Mutations of a minibinder against the Lactococcus lactis RepB C-terminal domain-containing protein

The target was a RepB C-terminal domain-containing protein from Lactococcus lactis, possibly a single domain of it. The site comprised a short loop, the helices on either side, and a helical stretch farther along the chain.

Target sequence: MKSKYTTLLLENMLLSPFEMQDTKIMAGLQVHVYPLYDELKELRGLNSVKDHLSYVASRREEYSEHNIARYLKKAIEQYLPTVKRQDLNHE

Starting sequence of the 94-residue minibinder: SLAEILGVMKALMRTLRRMEKKPGLDMGLVKEAIDLFNKARGMMNDEQKAKLDKFGDKVKDKAGKVKSPKEVIKFAIKELKELIKEFVKDYLAQ

In silico complex, binder last:
Amino acid sequence: MKSKYTTLLLENMLLSPFEMQDTKIMAGLQVHVYPLYDELKELRGLNSVKDHLSYVASRREEYSEHNIARYLKKAIEQYLPTVKRQDLNHE
Amino acid sequence: SLAEILGVMKALMRTLRRMEKKPGLDMGLVKEAIDLFNKARGMMNDEQKAKLDKFGDKVKDKAGKVKSPKEVIKFAIKELKELIKEFVKDYLAQ
């Protein structure tokens, strides 16, 4: 429950205390979102995870998706390919 | 409760980010931010109020040092993130 990513989501106000008590939201995060952020962490380190979460938090209000797990899943799925492409071009 | 305080702090963060995205200084958003600050403060005990007031004082001090509203807003967002981390730590520890 107190995974490092959950704390980062709370700190960025991407996850509320209410949502943290919602087992469907938390399962969605654990199953579909956190593994993708694990992948980003392995490619670019924890600071890149923090930076991406801060970025998507700053843009959160631009999107109507209410389910935070679906929002974050879409966001990281769009970002990861760009990271992999950049790595191929830079060493 | 800490959950309610964090909810109001989330709303304050949203308001600050909306101010950051506008080309000028939206006085309606400034008023909303002040109202949310006071609302959060009203939910707090003395220790929590002291932390919130330090945040407010830092923002006021920054506003006196620079002319750019954008610089003040970015500073406020940064400082509020640090304050939120403290409250999240307390929330998770209870």

The binder faced the site with its first and fourth helices. Each mutant was built on and compared with the baseline, the best design up to that point. Every structure and binding outcome described here was computed rather than measured.

The first mutant carried R17D in helix 1, where the arginine lay against target Ser58. The predicted effect was negative, and the binder could not be placed reliably. A short, acidic side chain may be a poor match for a target helix bearing Glu61 and Glu62.

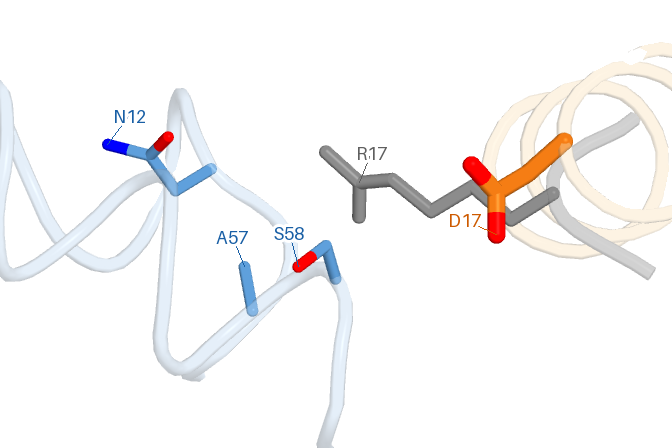
R17D is shown with the old side chain in gray, the new one in orange, and target Asn12, Ala57 and Ser58 in blue. Throughout, dashed lines are the polar contacts of just the one model drawn; only those that persist from model to model count as bonds in the text.

R14Q removed an arginine that formed a salt bridge with target Glu61, while I84L changed a helix 4 residue touching target Glu11 and Met13. Together they weakened the modelled interaction. No dependable arrangement emerged, and the loss could not be assigned to either mutation.

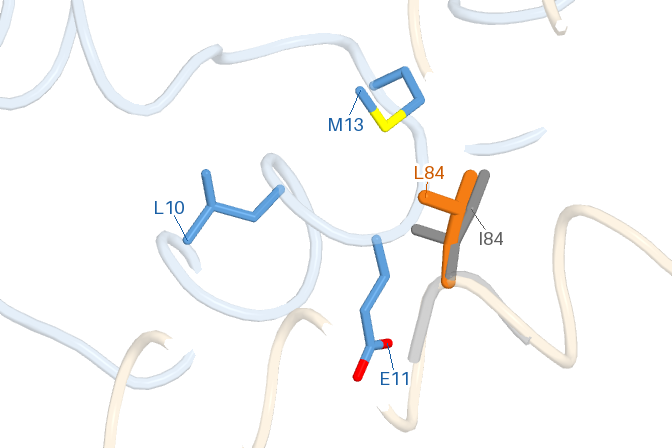
I84L is shown with target Leu10, Glu11 and Met13.

R14H alone replaced the same partner of target Glu61. The predicted effect was neutral, and the baseline was kept. Histidine lay against Glu61 and hydrogen-bonded to it, apparently an adequate substitute for the salt bridge.

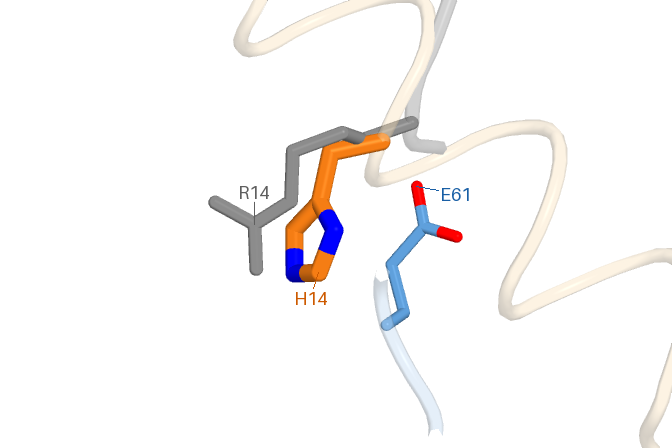
R14H is shown with target Glu61.

Near the end of helix 4, L92M altered a leucine contacting target Thr7, Leu10 and Met20. The modelled interaction stayed about the same, so leucine remained. Methionine still reached Leu10 and Met20, suggesting that either hydrophobic side chain could cover this patch.

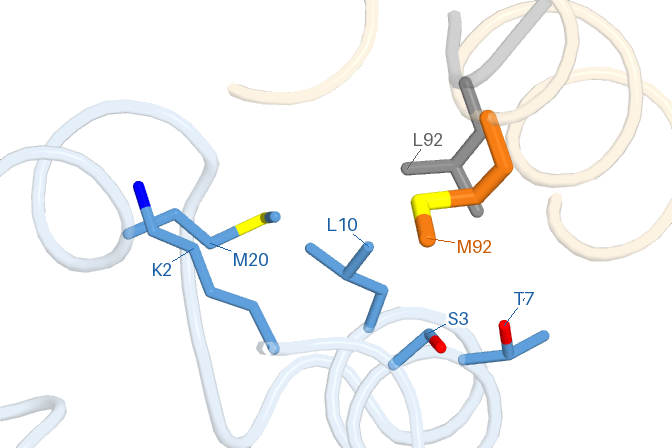
L92M appears with target Thr7, Leu10 and Met20.

K85H exchanged a lysine that rested on target Glu11. Its predicted effect was strongly negative, with no reliable placement of the binder. Histidine may have fitted poorly beside the glutamate, although no contacts were available to confirm this.

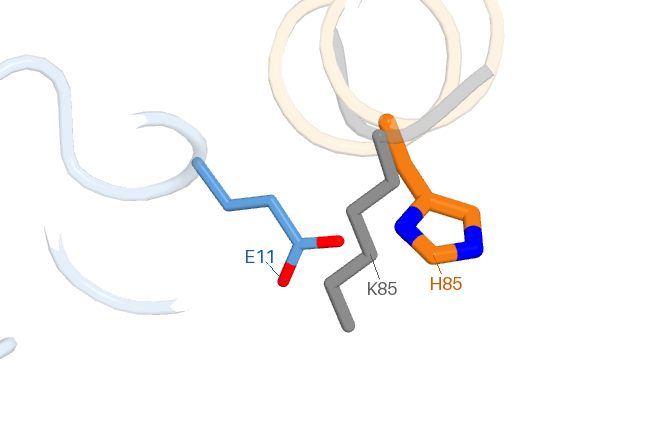
K85H appears with target Glu11.

I84Y and K85N changed both that lysine and the isoleucine against target Glu11 and Met13. The modelled interaction was essentially unchanged, and neither was adopted. Tyr84 kept those contacts and hydrogen-bonded to the backbone of target Leu10, whereas Asn85 only grazed Glu11. Elsewhere, binder Met13 and Tyr91 gained contacts while binder Arg17, Lys81 and Val88 lost some, so gains and losses may have cancelled.

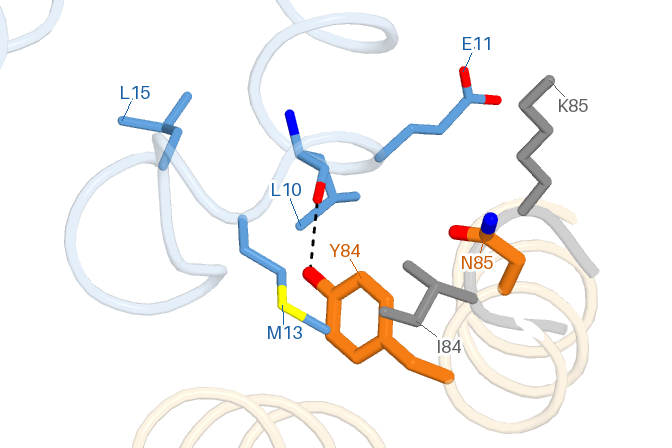
I84Y and K85N are shown with target Leu10, Glu11, Met13 and Leu15.

K21R replaced a lysine that hydrogen-bonded to the backbone of target Ser58 and formed a salt bridge with target Glu62. There was no appreciable predicted effect, and lysine stayed. Arginine lost the hydrogen bond but leaned on Glu62 and preserved the salt bridge, which probably made it an even trade.

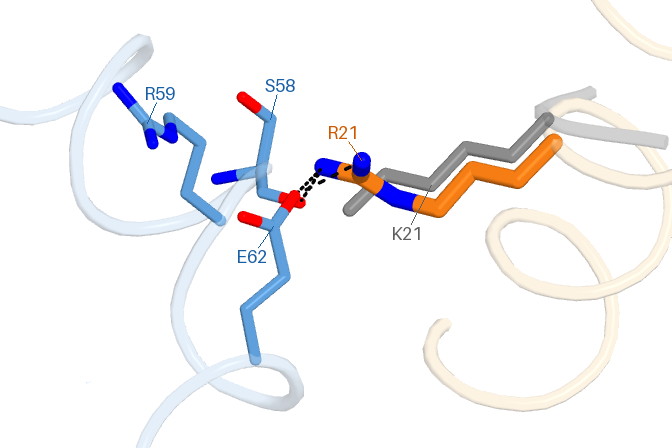
K21R is drawn with target Ser58, Arg59 and Glu62.

V88Y put an aromatic ring where valine met target Leu10 and Glu11. The modelled interaction became much weaker, and the binder's position was uncertain. The ring was probably too large for the space between the two helices.

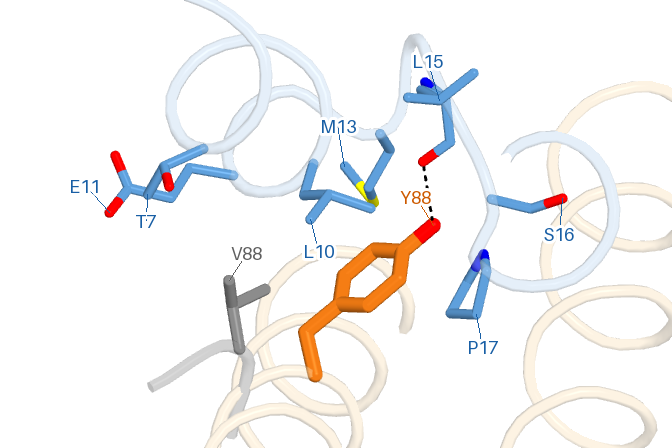
V88Y is drawn with target residues including Thr7, Leu10, Glu11 and Met13.

R17L and Y91E changed the binder residues resting on target Ser58 and Pro17, respectively. A large negative effect was predicted, and no trustworthy complex resulted. Replacing an aromatic ring with a charge beside the nonpolar proline was a plausible cause, but neither mutation was tested alone.

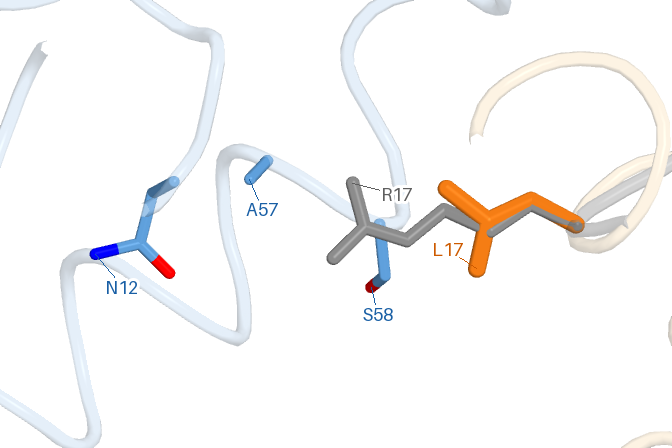
R17L, overlaid on the earlier design's pose, is shown with target Asn12, Ala57 and Ser58.

I84V trimmed one carbon from the isoleucine against target Glu11 and Met13. The modelled interaction became much stronger, and this mutant became the baseline. Valine kept both contacts, while in helix 1 Lys10 gained a salt bridge with target Glu19 and binder Met13 met target Met13. The smaller side chain may have let helix 1 settle more favorably, though the tolerance of tyrosine alongside K85N argued against a simple size rule.

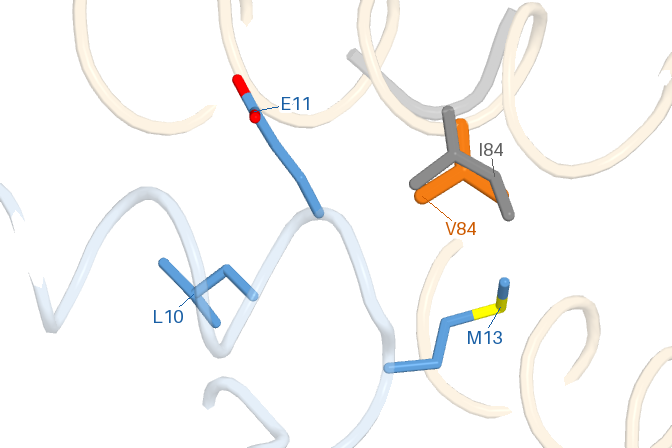
I84V is shown with target Leu10, Glu11 and Met13.

On this baseline, E4Y changed a glutamate that only brushed target Phe18, and L92T changed the leucine on target Thr7 and Leu10. The pair had a negative predicted effect. Tyr4 lay against Phe18 and binder Tyr91 reached Leu10, but Thr92 scarcely met the target. Lost hydrophobic contact at position 92 may have outweighed the gains.

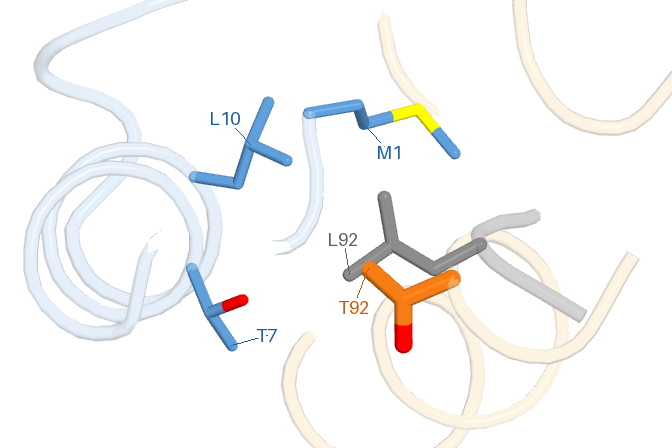
L92T appears with target Met1, Thr7 and Leu10.

R14K and Y91W altered the arginine paired with target Glu61 and the tyrosine on target Pro17. The modelled interaction weakened sharply. Lys14 kept the salt bridge and Trp91 touched target Leu10, Pro17 and Met20, but binder Leu92 lost contact with Leu10. The larger ring may have displaced its neighbor, although a cost from the lysine could not be excluded.

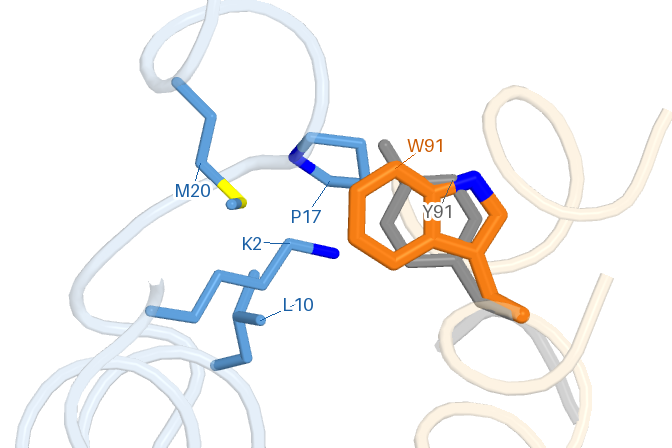
Y91W appears with target Lys2, Leu10, Pro17 and Met20.

A3F enlarged an alanine that sat against target Pro17. The predicted effect was large and negative. Phenylalanine touched target Pro17, Phe18 and Gln21, so the contacts did not explain the result; its bulk may have disturbed the seating of helix 1.

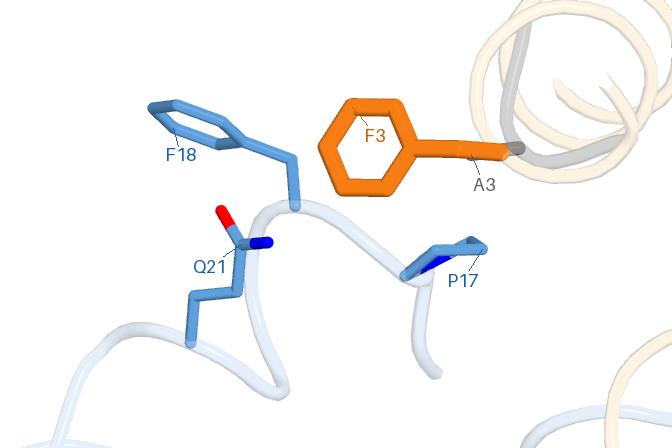
A3F is drawn with target Pro17, Phe18 and Gln21.

G7E replaced a glycine with no consistent target contact, and M13N replaced the binder methionine touching target Met13. The predicted effect was strongly positive, and both joined I84V in the baseline. Glu7 hydrogen-bonded to target Ser16 and lay against target Phe18, and Asn13 kept the Met13 contact, while binder Lys81 lost its hydrogen bond to target Ser54. The new contacts and glutamate's greater helix propensity offered a likely explanation, but the two mutations were not separated.

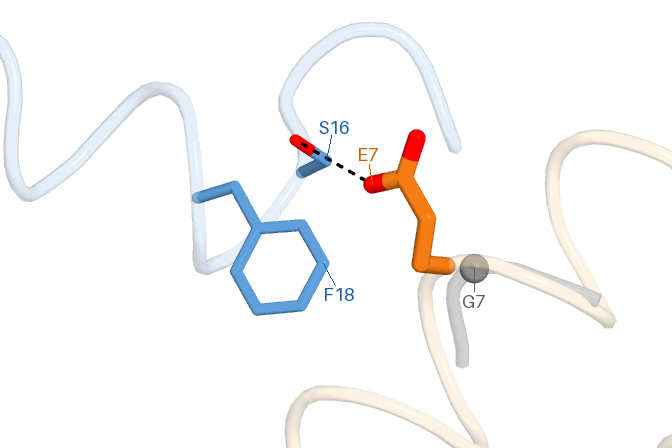
G7E is drawn with target Ser16 and Phe18.

V88R introduced a long, charged side chain in place of the valine on target Leu10 and Glu11. This left the modelled interaction far weaker, with no well-defined complex. As with tyrosine, crowding was the likely reason, despite the possible attraction to Glu11.

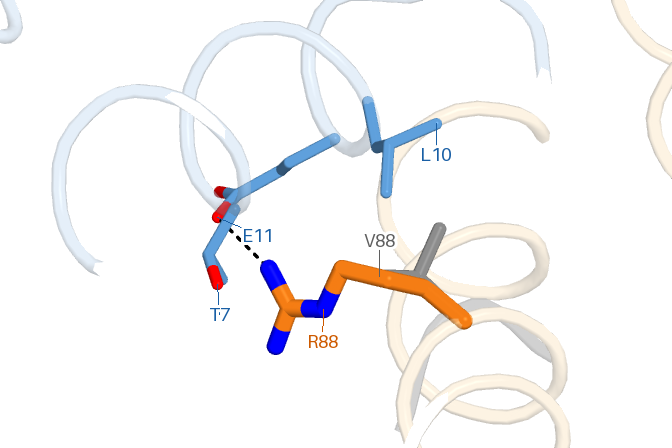
V88R is shown with target Thr7, Leu10 and Glu11.

A3I and R17L changed the alanine on target Pro17 and the arginine on target Ser58. Their combined predicted effect was negative. Both kept those contacts, Ile3 added target Phe18, Leu17 added target Glu61, and binder Lys81 regained its bond to target Ser54. These gains did not account for the outcome, though it echoed the earlier mutants that enlarged Ala3 or removed Arg17.

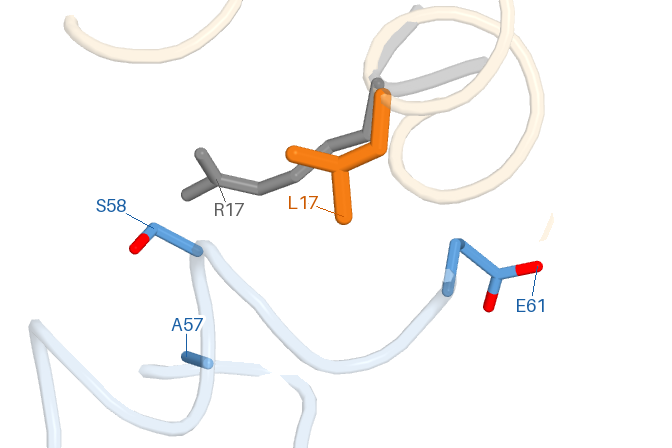
R17L is shown with target Ala57, Ser58 and Glu61.

K10R replaced the lysine that touched target Met13 and paired with target Glu19, and R18L replaced an arginine that hardly reached target Glu61. The modelled interaction held roughly steady, and the baseline stood. Arg10 contacted target Met13 and Ser16 and hydrogen-bonded to the Met13 backbone, perhaps offsetting the lost salt bridge. Leu18 made no lasting contact, and binder Ala3 gained one with target Phe18.

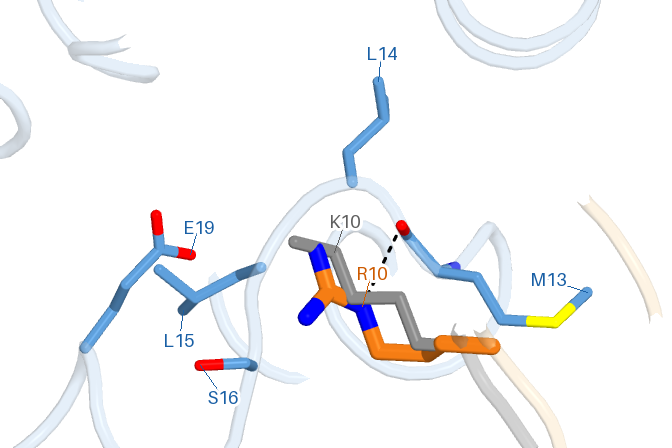
K10R appears with target Met13, Leu14, Leu15, Ser16 and Glu19.

The best design overall carried G7E, M13N and I84V. Its interface was predicted with confidence, and its modelled interaction was much stronger than that of the starting design.

Final sequence: SLAEILEVMKALNRTLRRMEKKPGLDMGLVKEAIDLFNKARGMMNDEQKAKLDKFGDKVKDKAGKVKSPKEVIKFAIKELKELVKEFVKDYLAQ

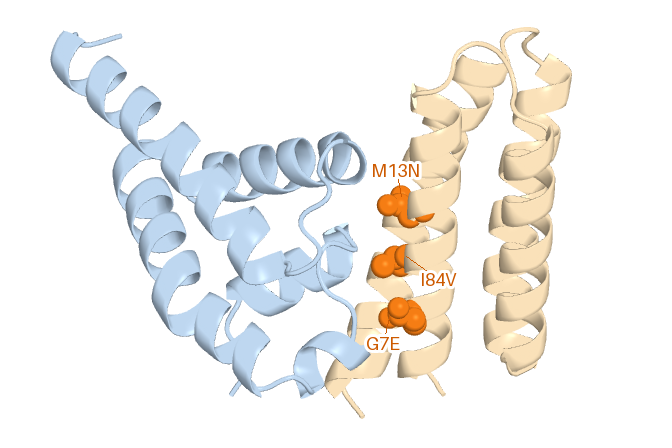
The final complex is shown with the target in pale blue, the binder in pale orange, and the side chains changed by G7E, M13N and I84V as orange spheres.

Along binder helix 1, the predictions favored polar side chains matched to the target: Glu7 at target Ser16 and Phe18 together with Asn13 at target Met13, and basic Lys10, Arg14, Arg17 and Lys21 facing target Glu19, Glu61, Ser58 and Glu62, respectively. Histidine was tolerated at position 14, and arginine at 10 and 21. Target Pro17 was best covered by the binder's small Ala3 with Leu6 and Tyr91. On helix 4, the predictions favored compact Val84 and Val88 against target Leu10, Glu11 and Met13, Lys85 beside Glu11, and leucine or methionine at 92. They argued against bulk at binder positions 3 and 88, aspartate at 17 and histidine at 85 and, less certainly because the mutations came in pairs, against replacing Tyr91 or placing leucine at 17 or threonine at 92. Added contacts alone did not ensure stronger predicted binding.